Q: The target is a Rap1a immunity protein domain-containing protein from unclassified Hydrogenophilales, possibly just one domain of it.

Target sequence: MNIIKKTIAAIVIAAASMPTQAEFVTGNQLANDLRERAKYETGNGGLTYGAISSSGFISGVADFANDGKHVCFPEATTSGQVNAVVTKYVLDNPQDWNESAVDLVYMAIREAFPCKKKGAK

Starting minibinder: ELDPKLKEIADSVVDLGSEEEVDNLGAYFYYKYYKPYYKKYSKGLSPEEKAKLRKEIQEKIKELIEEVIKYIEEKKKEN

A: All structures and binding changes here come from a model's predictions for each mutant, not from measurements.

Q: What does R54G do? Arg54, in the binder's third helix, only grazes the target's Ala16 and Met18.

A: It is predicted to bind better and becomes the baseline. Gly54 makes no lasting contact, but the binder's Tyr38 now rests against the target's Met18 and Pro19 and hydrogen-bonds to the backbone of its Ser17. Removing the long side chain may let this stretch of target settle closer.

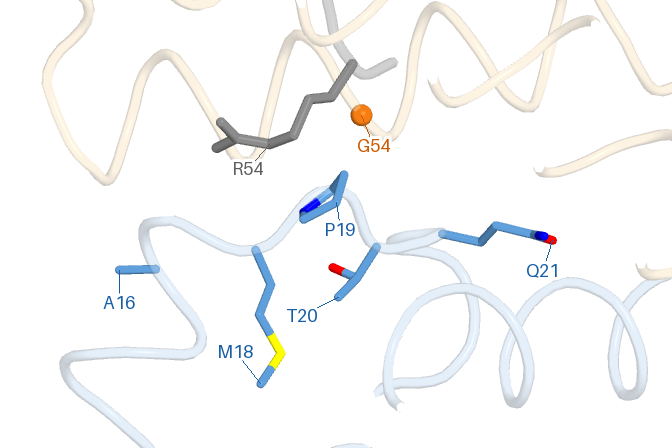
R54G near the target's Ala16 and Met18 to Gln21, with the old side chain gray, the new one orange and target residues blue. Each close-up shows one of several predicted models, with close polar atoms joined by dashes; a bond that most other predictions lack is treated as absent in the text.

Q: Lys76, late in the third helix, hydrogen-bonds to the target's Tyr40. How does K76D fare?

A: It comes out far behind in the prediction. Aspartate has no stable contact, probably being too short to reach Tyr40.

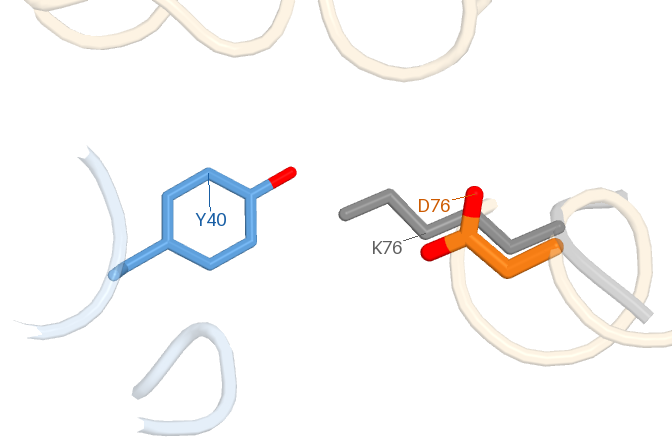
K76D beside the target's Tyr40.

Q: In the second helix, Tyr31 leans on the target's Asp63. What about Y31L?

A: The mutant is much less likely to bind, by the model, which cannot place it reliably. Leucine keeps some hydrophobic bulk, but the site may need tyrosine's shape or hydroxyl.

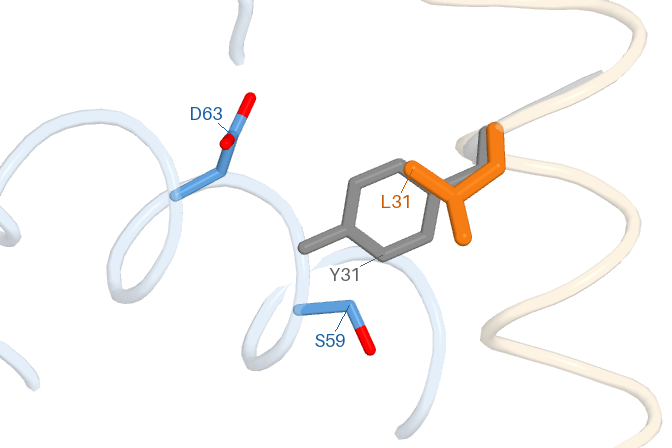
Y31L laid onto the earlier design's pose, with the target's Ser59 and Asp63.

Q: And Y34E? Tyr34 lies along the target's Pro19, Thr20 and Gln21, hydrogen-bonding to the Thr20 backbone.

A: It underperforms in silico. The binder shifts, and Glu34 meets the target's Ala15 instead. The binder's Tyr38 trades the target's Ser17 and Met18 for Ala16. The ring probably helped hold this target loop in register.

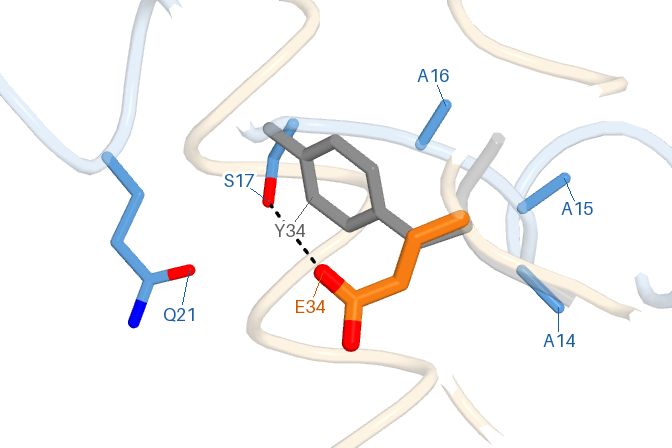
Y34E with the old binder laid onto the new pose, showing the target's Ala14 to Ser17 and Gln21.

Q: What happens with K76S, replacing the lysine bonded to the target's Tyr40?

A: Predicted binding is far worse. Serine can form hydrogen bonds but, like aspartate, seems to fall short. Farther off, the binder's Tyr38 and Gln58 stop nestling against the target's Met18 and Gln21, respectively.

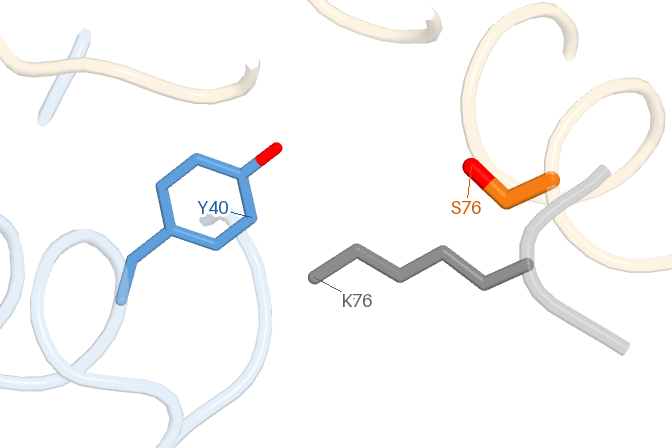
K76S and the target's Tyr40.

Q: How about Y31E, at the tyrosine touching the target's Asp63?

A: It falls well behind the baseline in the prediction, with no dependable placement. Tyrosine's fit is lost again, and a carboxylate near Asp63 could add repulsion.

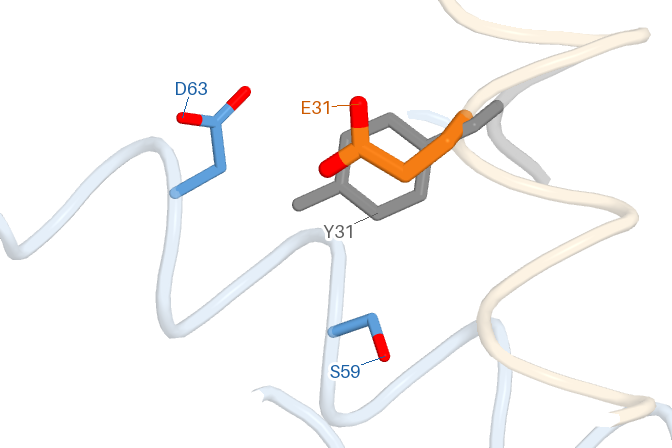
Y31E near the target's Ser59 and Asp63.

Q: Tyr30 covers the target's Pro19, Gly56, Ser59, Gly60 and Asp63, and hydrogen-bonds to that aspartate. What does Y30K do?

A: It is predicted to bind much worse, and its position is uncertain. Lysine could in principle pair with Asp63, but glycines leave a flat patch on the target's helix that probably suits a ring better than a flexible chain.

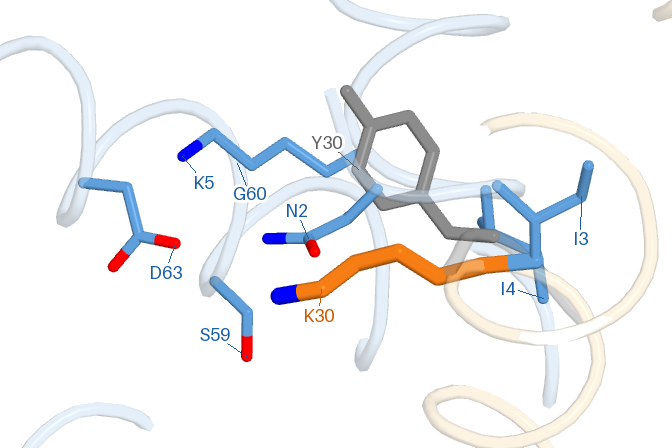
Y30K with the target's Asn2 to Lys5, Ser59, Gly60 and Asp63.

Q: Ser18, in the loop before the binder's second helix, has no regular contact with the target. And S18E?

A: The model rates it less likely to bind. Glutamate makes no regular contact either, so the contacts do not explain the loss.

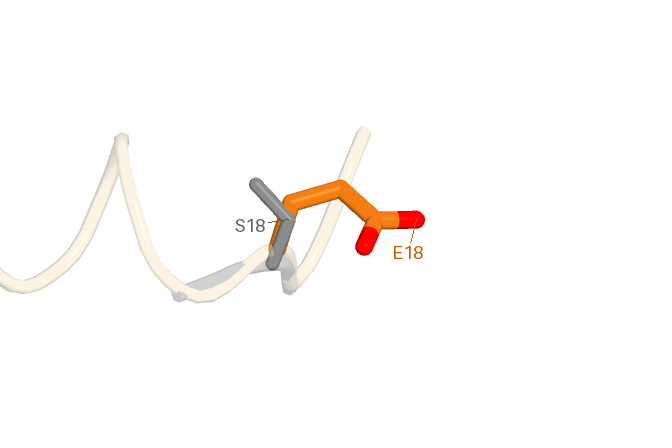
S18E, with no target residue close enough to be drawn.

Q: Val22, early in the second helix, sits against the target's Arg37, Tyr40 and Leu47. What comes of V22Q?

A: It underperforms badly in silico. Glutamine keeps those neighbours, reaches the target's Ile52 and hydrogen-bonds to the Arg37 backbone, while the binder's Glu19 gains a salt bridge to Arg37. But the binder's Tyr34, Tyr38 and Gln58 lose contacts with the target's Ser17 to Gln21 stretch. A longer, polar side chain in this largely hydrophobic spot may unsettle the wider fit.

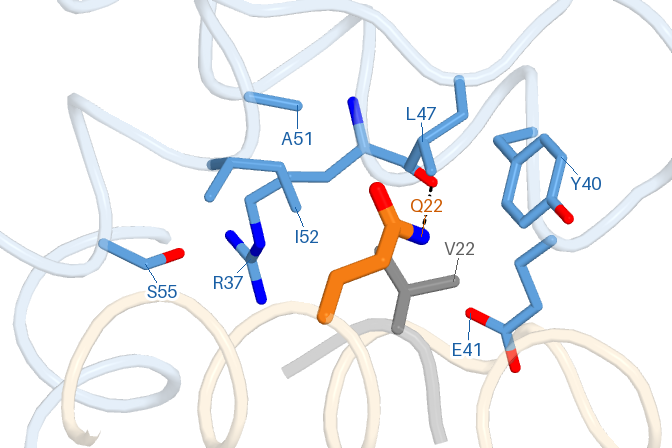
V22Q among the target's Arg37, Tyr40, Glu41, Leu47, Ala51, Ile52 and Ser55.

Q: What about K76M, giving the partner of the target's Tyr40 a similarly long, uncharged side chain?

A: It trails far behind in the prediction, and the model finds no convincing arrangement. With aspartate and serine, this suggests that both lysine's reach and its amino group matter.

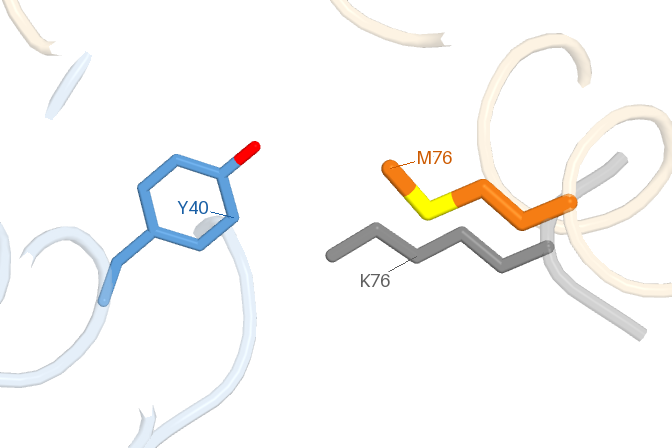
K76M next to the target's Tyr40.

Q: Gly26, in the second helix, just brushes the target's Ile52, Ser55 and Gly56. How does G26K do?

A: Binding is predicted to be far weaker, with no trustworthy pose. The helices likely approach too closely here to leave room for lysine.

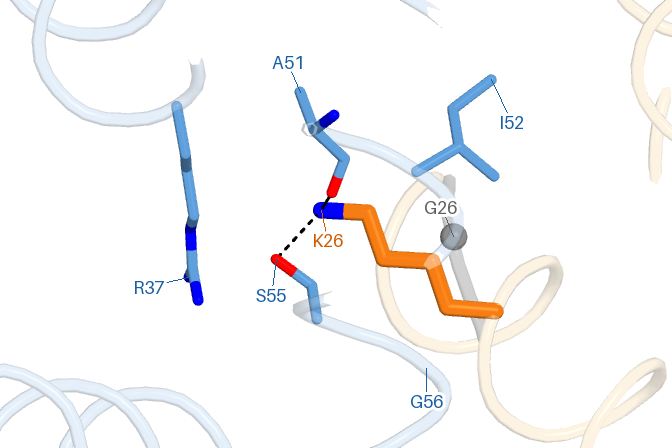
G26K facing the target's Arg37, Ala51, Ile52, Ser55 and Gly56.

Q: And Y34L, at the tyrosine lying along the target's Pro19 to Gln21?

A: By the model, it is far less likely to bind, and its placement is unresolved. Like glutamate, leucine lacks the ring and hydroxyl that seem to hold this loop. Why it loses more is unclear.

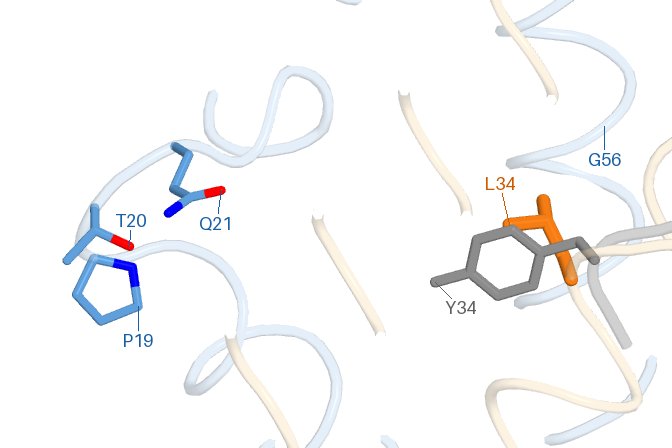
Y34L with the target's Pro19, Thr20, Gln21 and Gly56.

Q: What does V22R do to the valine tucked against the target's Arg37, Tyr40 and Leu47?

A: The mutant underperforms by a wide margin in silico and cannot be positioned with confidence. Arginine, like glutamine, is probably too long and polar, and it brings positive charge near Arg37.

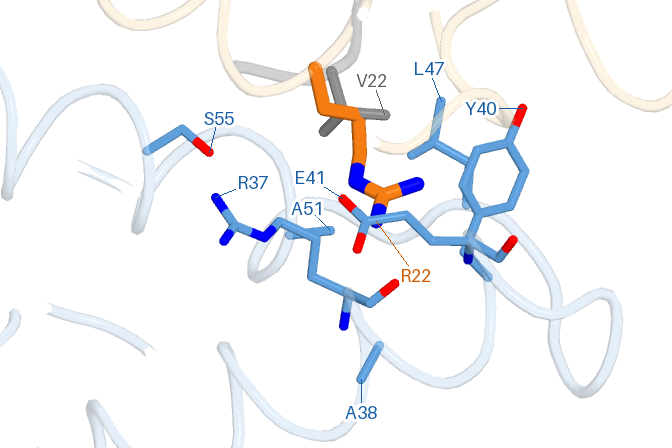
V22R laid onto the earlier design's pose, with target residues including Arg37, Tyr40, Glu41 and Leu47.

Q: The binder's Ala51, in the third helix, makes glancing contact with the target's Ala22. How about A51S?

A: It comes out behind in the prediction. Serine has no persistent contact. The binder's Glu19 gains a salt bridge to the target's Arg37, but Tyr34 and Gln58 loosen from the target's Thr20 and Gln21. The link to so small a change is not evident.

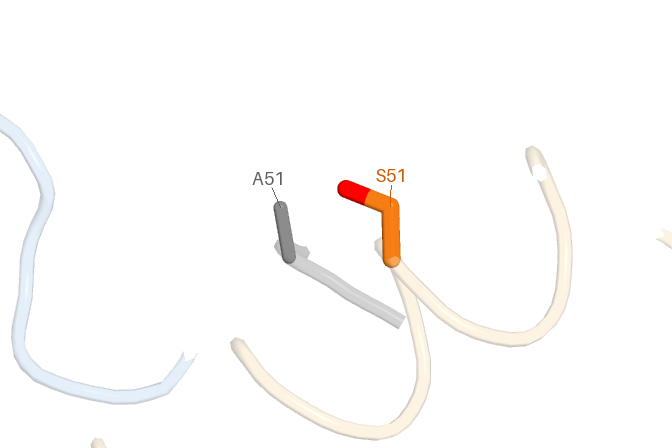
A51S, with no target residue near enough to be shown.

Q: Gln58, in the same helix, hydrogen-bonds to the target's Gln21 and Tyr49. What happens with Q58M?

A: It is predicted to bind worse. Methionine still touches Gln21 but makes neither hydrogen bond, so the amide appears to matter beyond filling space.

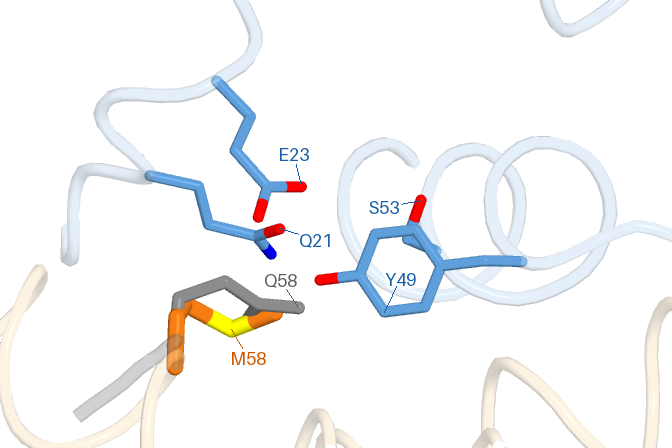
Q58M with the target's Gln21, Glu23, Tyr49 and Ser53.

Q: And Y31F, which removes only the hydroxyl from the ring beside the target's Asp63?

A: It lands far behind in the prediction, although phenylalanine still touches Asp63 and the binder's Val22 picks up the target's Ala51. Leucine, glutamate and phenylalanine all lack the phenolic hydroxyl, which points to that group, though no hydrogen bond from it to the target shows up.

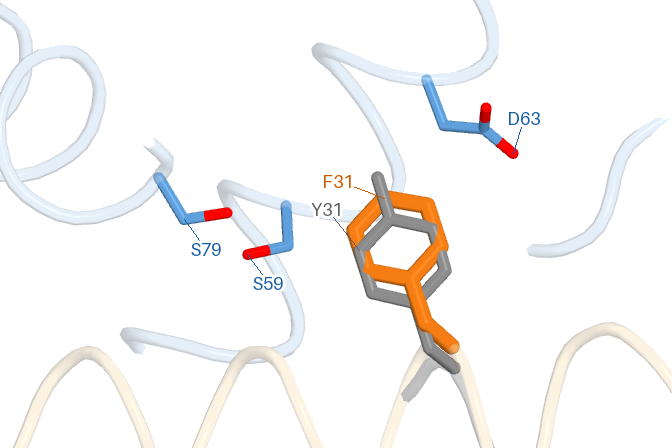
Y31F near the target's Ser59, Asp63 and Ser79.

Q: Glu19, at the start of the binder's second helix, rests against the target's Glu41. What does E19I do?

A: It strongly outperforms the baseline in silico and is kept. Isoleucine lies against the target's Arg37 and Glu41, probably relieving repulsion between like charges while covering the nonpolar parts of those side chains. The binder's Gly17 backbone now hydrogen-bonds to the target's Tyr40. The binder's Asp23 bonds to the target's Asn83 and uses its backbone rather than its side chain for Ser55, while Tyr38 gives up the target's Ser17 and Met18.

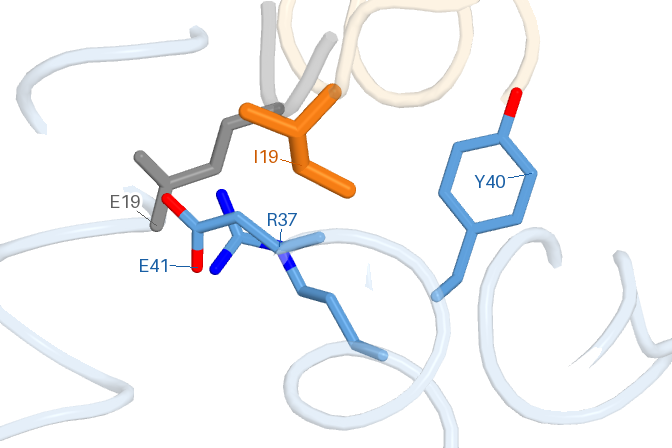
E19I with the target's Arg37, Tyr40 and Glu41.

Q: Which design is best overall?

A: The one combining R54G and E19I. It is predicted to bind far better than the starting design, with a confidently modelled interface.

Final sequence: ELDPKLKEIADSVVDLGSIEEVDNLGAYFYYKYYKPYYKKYSKGLSPEEKAKLGKEIQEKIKELIEEVIKYIEEKKKEN

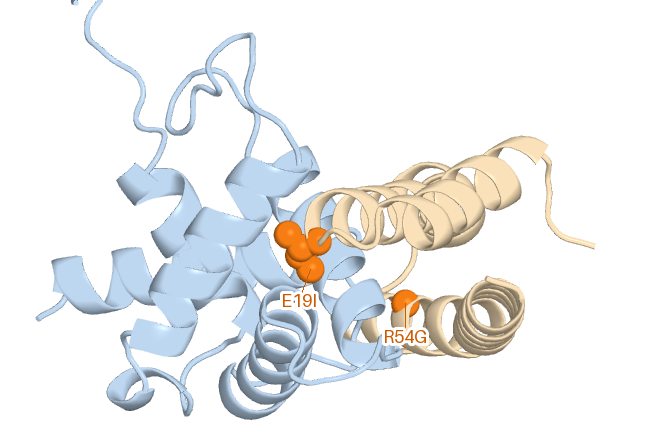
The whole final complex, with the target pale blue, the binder pale orange and the changed positions as orange spheres.

Q: What does this target want from a binder?

A: The predictions favor tyrosines at binder positions 30 and 31 by the target's Asp63, and at 34 along its Pro19 to Gln21 loop. They prefer compact hydrophobic residues, Ile19 and Val22, near the target's Arg37, Glu41 and Tyr40, with glycine at 26 and 54. Gln58 supplies hydrogen bonding, and lysine is preferred at 76, although its bond to Tyr40 is not evident in the final complex.

Untested binder positions complete the modelled interface: Leu25, Phe29, Ile65, Ile69 and Ile72 cover the target's Leu47 to Ile52 patch, while Asp23 and Lys35 form salt bridges with the target's Arg37 and Asp63.

The predictions argue against an acid facing the target's Glu41, long polar side chains at 22 or 26, replacing Lys76, and altering those tyrosines, even by just the hydroxyl at 31.